User: The target is a TNase-like domain-containing protein from Actinomycetota: MSRPYRRNSHKTVQRLFLLVLVVGGASFSGWWLGEQSSTSTQKWRVTAVIDGDTIEVVRRSQHDIVRLLGVDTPETHHPTKPVGCFGPEASAFSTHYLLGQSVDLEDDVEHRDIYGRRLAYVFLGGRLFNDVLLRHGLARLLVIAPNRAHGRDFLDSELLARHQKRGLWAKCGDE

The starting binder is a nanobody: EVQLVESGGGVVQPGGSLRLSCVASRIISSGNSMAWYRQTPGNQRDWLATINGFDVTAYADSVKGRFTVSRDNAKNTVYLQMNSLRPEDTALYYCRDPNLGYWGQGTLVTVSS

This is the structural model for those sequences.
């Protein structure tokens, strides 16, 4: 019988911490501890893409399921509903660009949905991936109060994708 | 509830191959992603590979080109084919269902001369 070691408690990298530029992030204790620049420990690794707008991330030993704010990709996983048109393409796109990568997460007003998923904007190398999905016609706009921080920009991105007939706007009906 | 059971671990020489299996106790939805991880003593579990419900795959750099993940939904099974094994691949190997948050109990792979 094998006994895996219990290393769930992660070993943080030594007291690496970042002096947050103090603005809204000043209390993130995962940053610089007590002093100085710690590497930000806020980056999360994407270890699964569940569908185009839902990913699993890990930081240290902490797992979380992230639902991307502001967007709704076609369904790929419902046990009783059909796979939505362009759902597999959105899932493949998110997998290609996100899986295995380190991302930053930005919260809005409500941090979790009723299923306990973390609601966040996902940044890959400074690029807002939620917006990338809209601009490529891989998702529809879905802004739900109170989480509206990027709502206007997302609307503009969806309208551009519709006008340019990108992705689902060329291949799917009037969903 | 769903339980995940890994098998196929064992002792193999460097350069050898093993195929791991992960069987779920209930039918896995064809839409679920499944992932493989491994763990050495004193360390965190490291992600290795993921396959989604449309057979799109991704791999950690340390195993890309040597490991292949696949699935057989009729058998409720996900596989990890491990080729060109190295002593550094010695670890306890786990499968995970990220959608449901389940882990298997692990299967040991030892690569030694």
């Amino acid at each position: 019988m094998s006994r895996p070691y219990r290393r769930n408690s992660h070993k943080t990298v030594q007291r690496l911490f970042l002096l947050v530029l103090v603005v809204g992030g000043a209390s993130f204790s995962g940053w610089w501890l007590g002093e100085q620049s710690s590497t930000s420990t806020q980056k999360w690794r994407v270890t699964a893409v569940i569908d185009g707008d839902t990913i699993e991330v890990v930081r240290r030993s902490q797992h979380d399921i992230v639902r991307l704010l502001g967007v709704d990709t076609p369904e790929t996983h419902h046990p009783t509903k059909p796979v939505g048109c362009f759902g597999p393409e959105a899932s493949a796109f998110s997998t290609h660009y996100l899986l295995g990568q380190s991302v930053d997460l930005e919260d809005d007003v409500e941090h979790r949905d009723i299923y306990g998923r973390r609601l966040a904007y996902v940044f890959l190398g400074g690029r807002l991936f939620n917006d990338v999905l809209l601009r490529h016609g891989l998702a529809r706009l879905l802004v739900i109060a109170p989480n509206r921080a990027h709502g206007r920009d997302f609307l503009d991105s969806e309208l551009l994708a519709r006008h340019q007939k990108r992705g689902l706007w060329a291949k799917c009906g009037d969903e | 509830e769903v339980q995940l059971v890994e098998s196929g671990g064992g002792v193999v020489q460097p350069g050898g191959s093993l195929r791991l299996s992960c069987v779920a106790s209930r039918i896995i939805s064809s839409g679920n992603s499944m992932a493989w991880y491994r763990q050495t003593p004193g360390n965190q579990r490291d992600w290795l590979a993921t396959i989604n419900g449309f057979d799109v795959t991704a791999y950690a750099d340390s195993v890309k080109g040597r490991f292949t993940v696949s699935r057989d939904n009729a058998k409720n099974t996900v596989y990890l084919q491990m080729n060109s094994l190295r002593p550094e691949d010695t670890a306890l190997y786990y499968c995970r269902d990220p959608n449901l948050g389940y882990w298997g109990q692990g299967t040991l792979v030892t690569v030694s001369s």

Where do they meet?

Advisor: The site centers on the target's strand residues R45 to I50, with E56, H63 and G100 also in strands, T95 in a helix, and H77 and L99 in loops. The nanobody uses its CDRs and framework residues such as W47, and is numbered sequentially along its chain. All structures and binding changes here are model predictions, not observations.

User: What does G31->T + T50->I + N52->L + V56->N do to the nanobody?

Advisor: Predicted affinity falls sharply, and no reliable pose emerges. Binder T50 hydrogen-bonds to the backbone of target T47, which an isoleucine side chain cannot do, and binder V56 lies against target T95. Either loss could matter, but the mutations cannot be separated.

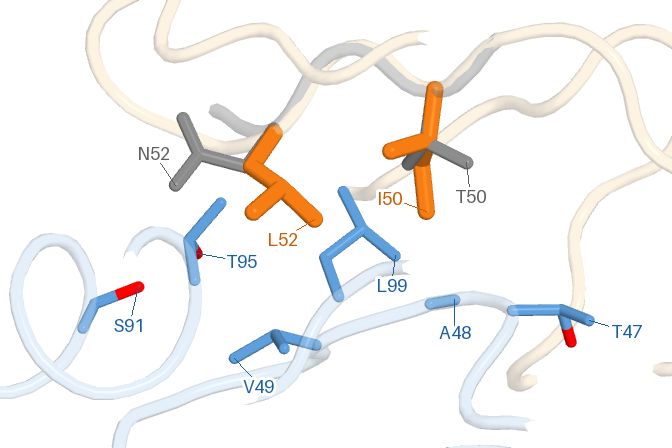
T50->I + N52->L near target T47, T95 and L99, with old side chains gray, new ones orange and target residues blue. These views use one predicted model apiece and draw its polar contacts as dashes; only those that persist from model to model count as bonds in the text.

User: And G101->Q, in CDR3?

Advisor: This design scores far below the parent sequence, with no dependable pose. Binder G101 has no lasting target contact, so contacts don't explain it. The loop may need glycine's flexibility.

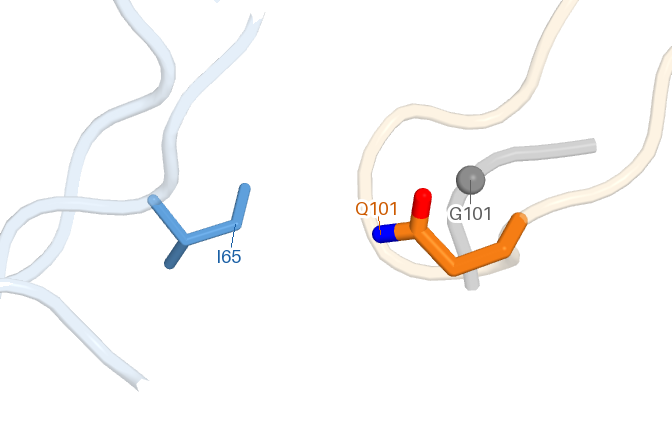
G101->Q beside target I65.

User: What about G31->S + S33->D + N52->F + F54->S?

Advisor: Predicted affinity falls steeply, and the binder's placement becomes uncertain. Binder S33 hydrogen-bonds to the backbone of target V49, where a charged aspartate may fit poorly, though no single mutation can be blamed.

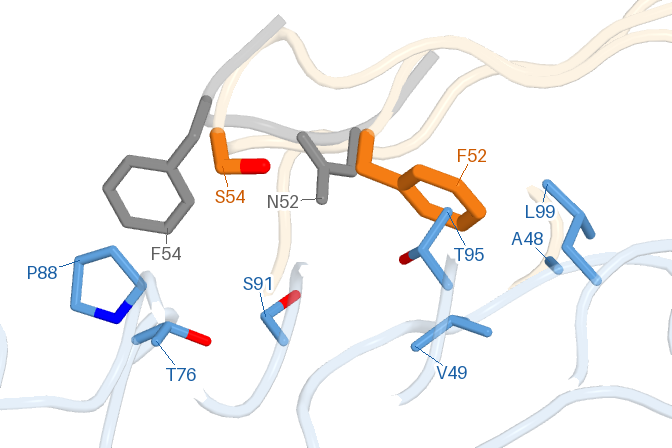
N52->F + F54->S near target V49, P88 and T95.

User: How does A58->I fare?

Advisor: It scores far below the parent sequence and yields no trustworthy pose. Binder A58, in CDR2, rests against target L99, and a branched side chain may be hard to accommodate in this sequence.

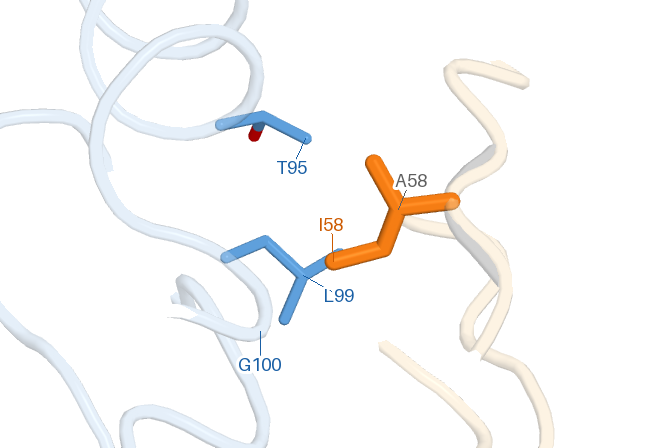
A58->I near target T95, L99 and G100.

User: And N52->P?

Advisor: Predicted affinity falls a long way, with no clear pose. Binder N52 only grazes target T95, but proline removes a polar side chain and constrains the backbone, perhaps distorting CDR2.

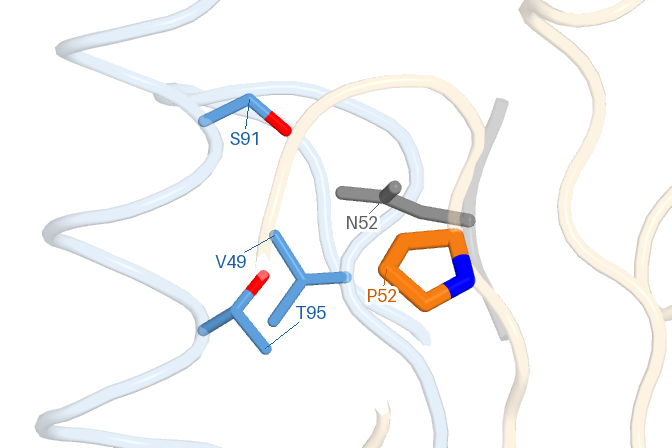
N52->P near target V49, S91 and T95.

User: What happens with T50->N?

Advisor: The design scores far below the parent sequence, and its pose is unresolved. Threonine both bonds to the backbone of target T47 and touches target L99. Asparagine is also polar, but probably lacks the shape to do both.

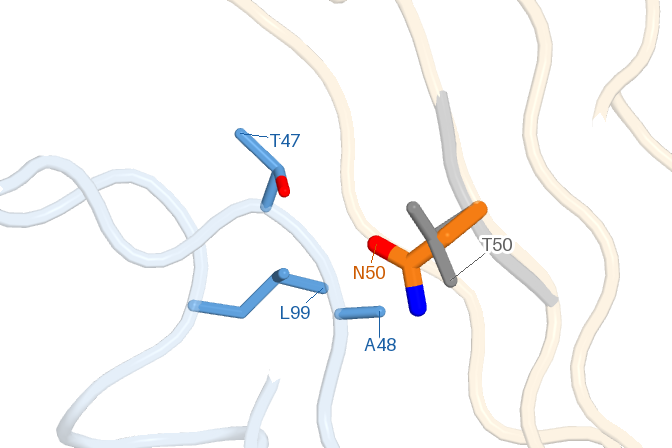
T50->N near target T47, A48 and L99.

User: And R96->F?

Advisor: Predicted affinity falls heavily, leaving no reliable pose. Binder R96, in CDR3, forms a salt bridge with target E56 and leans on target H63. Phenylalanine has no charge to offer the glutamate, a likely cause.

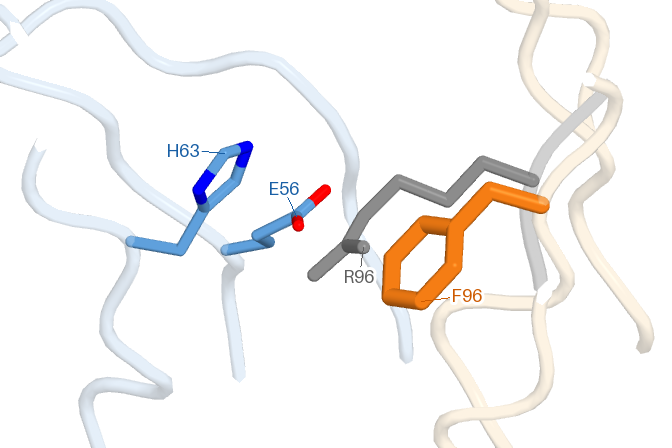
R96->F beside target E56 and H63.

User: What does F54->V do?

Advisor: Predicted affinity rises, and this becomes the parent sequence. Binder F54 sits against target P88, whereas valine makes no lasting contact and the pose shifts. Losing the ring may let the nanobody settle more favorably.

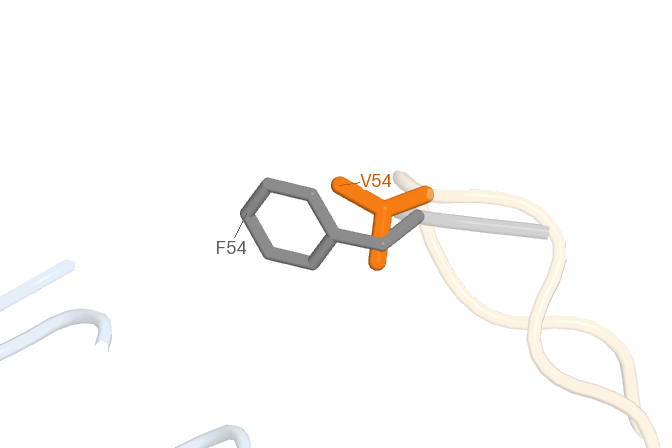
F54->V, with the old binder laid onto the new pose and no target residue close enough to draw.

User: How about T57->I?

Advisor: It scores below the parent sequence. Binder T57 brushes target L99, and isoleucine loses that touch. Hydrogen bonds appear from binder S33 to target V49 and from binder N52 to target T95, so the contacts don't account for the decline.

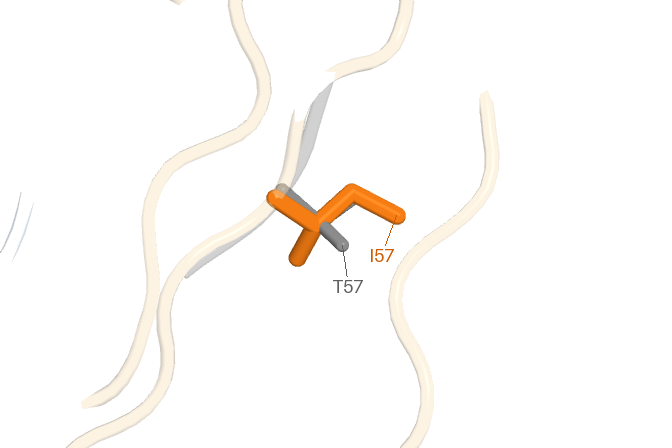
T57->I, with no target residue close enough to draw.

User: And S33->P, in CDR1?

Advisor: Predicted affinity rises sharply, making this the new parent sequence. Since the pose shift, serine only skims target A48 and V49, while proline sits against A48. Binder N52 also gains a hydrogen bond to the backbone of target V49 and packs against V49 and T95. The rigid, nonpolar ring probably suits alanine's methyl group and helps seat the neighboring CDR2.

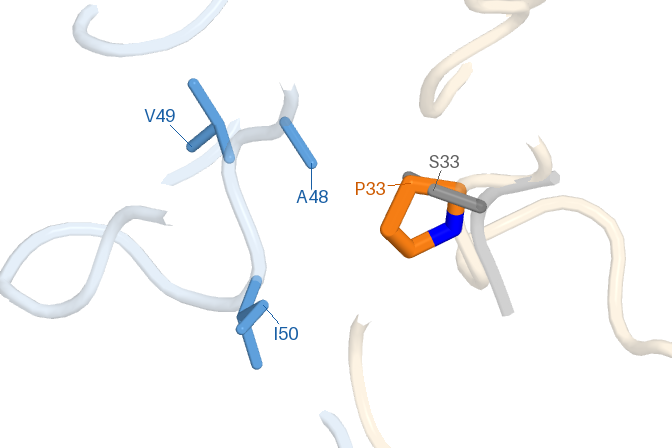
S33->P beside target A48, V49 and I50.

User: What does A58->I do in this background?

Advisor: It scores far below the parent sequence. Isoleucine reaches beyond target L99 to T47 and G100, and binder Y37 and D46 gain hydrogen bonds to target E56 and S61. However, binder N52 loses its bond to target V49, while binder Y37 and T50 come away from target H63 and L99. Those losses may outweigh the gains.

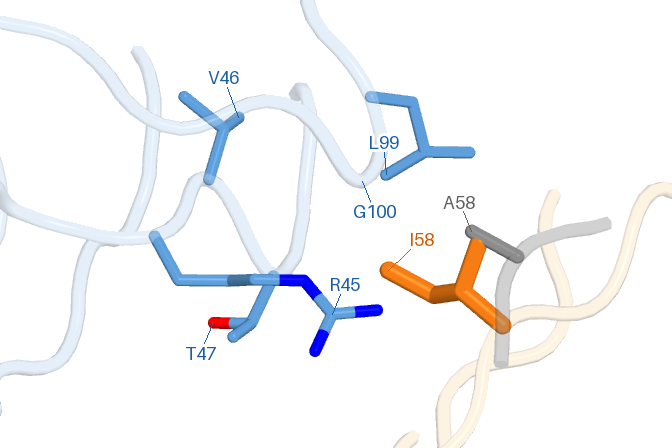
A58->I near target T47, L99 and G100.

User: And G31->S + V54->P + A58->I + L100->G?

Advisor: Predicted affinity rises, and all four mutations enter the parent sequence. Binder S31 hydrogen-bonds to target H77, as glycine's backbone did, and positions 54 and 100 have no steady contact before or after. Binder I58 again covers target T47, L99 and G100, with the same gains and losses at binder Y37, D46 and T50. This time binder N52 keeps its bond to target V49, though it leaves T95, and binder P33 reaches target I50. The companion mutations may help accommodate isoleucine, but none can be credited individually.

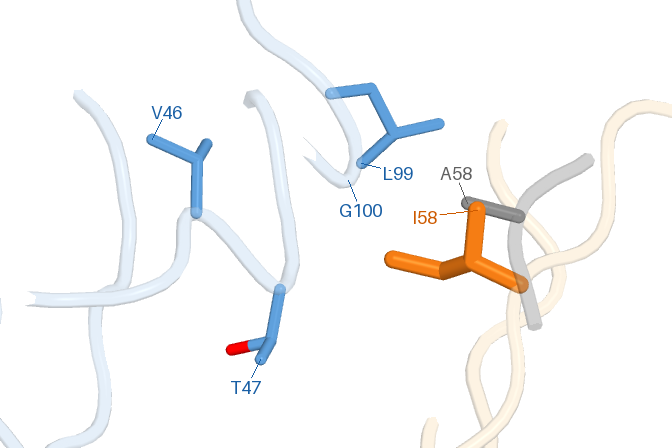
A58->I near target V46, T47, L99 and G100.

User: What about S31->G + Y59->L + R96->L + P98->V?

Advisor: The design scores far below the parent sequence, without a credible pose. It gives up the salt bridge to target E56 and replaces binder P98, which nestles against target A48, I50 and E56. Binder S31 and Y59 also bond to target H77 and R45, respectively, so the cause may be shared.

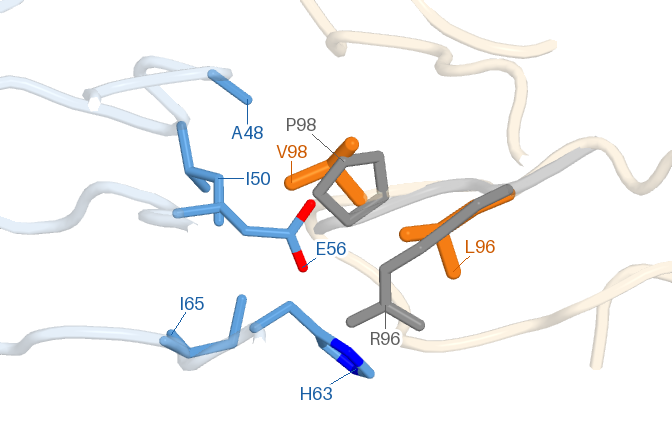
R96->L + P98->V near target A48, I50 and E56.

User: How does V56->L compare?

Advisor: Predicted affinity is essentially unchanged, and the parent sequence stays. Leucine makes fuller contact with target L99, which valine only grazes, but extra nonpolar contact here apparently adds little.

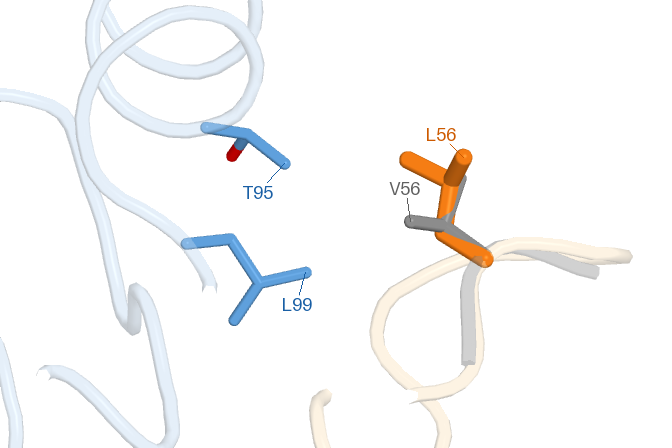
V56->L near target T95 and L99.

User: And T50->N + N52->P + I58->T + R96->G?

Advisor: Predicted affinity falls drastically, and no convincing pose remains. The mutations replace the binder residues that bond to the backbone of target T47 and V49, cover target L99 and pair with target E56. T50->N and N52->P each fare badly alone in the starting sequence, but their shares here are unknown.

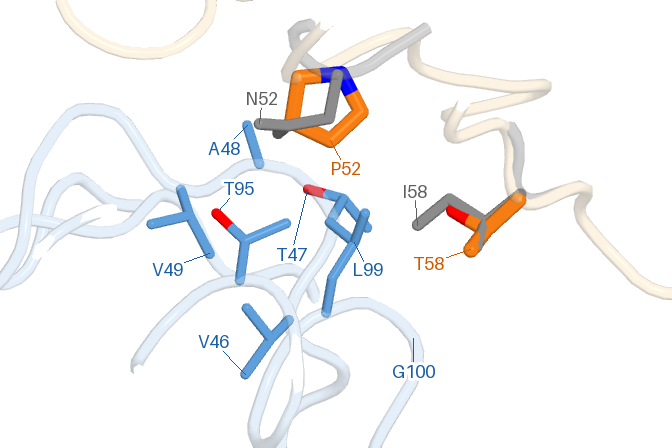
N52->P + I58->T near target T47, V49 and L99.

User: What does R96->T do?

Advisor: It scores far below the parent sequence. Threonine is short and uncharged, and loses hold of target E56. Binder Y59 also loses its backbone bond to target R45, and binder P98 comes off target A48, suggesting that the salt bridge steadies the wider interface.

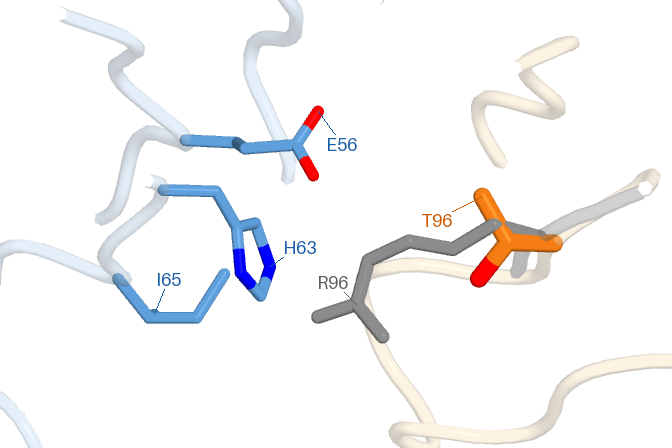
R96->T near target E56, H63 and I65.

User: Which design is best overall?

Advisor: The one carrying G31->S + S33->P + F54->P + A58->I + L100->G, which scores far above the start and has a confidently predicted interface: EVQLVESGGGVVQPGGSLRLSCVASRIISSSNPMAWYRQTPGNQRDWLATINGPDVTIYADSVKGRFTVSRDNAKNTVYLQMNSLRPEDTALYYCRDPNGGYWGQGTLVTVSS

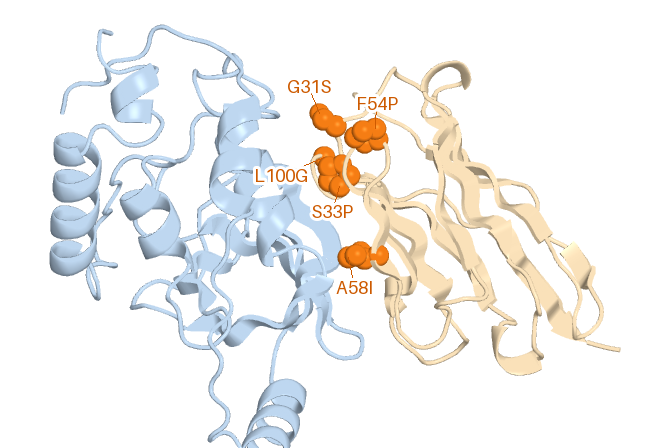
The final complex, with the target pale blue, the binder pale orange and side chains that differ from the start as orange spheres.

User: So what does this target want from a binder?

Advisor: The predictions favor a long, positively charged side chain at binder position 96 to pair with target E56, since every design without the arginine scores far lower. They favor compact polar residues, binder T50 and N52, bonding to the backbone of target T47 and V49. They also favor small nonpolar rings over target A48 and I50, with clear evidence for binder P33, while P98 is never tested alone. Framework Y37, D46, W47 and W103 extend the modelled interface.

At binder position 54, valine is preferred to phenylalanine, and proline is accepted in combination. Isoleucine at 58 is favored only with its companion mutations. Avoid proline at 52, asparagine at 50, isoleucine at 57 and glutamine in place of G101, and don't assume that more contact with target L99 raises predicted affinity.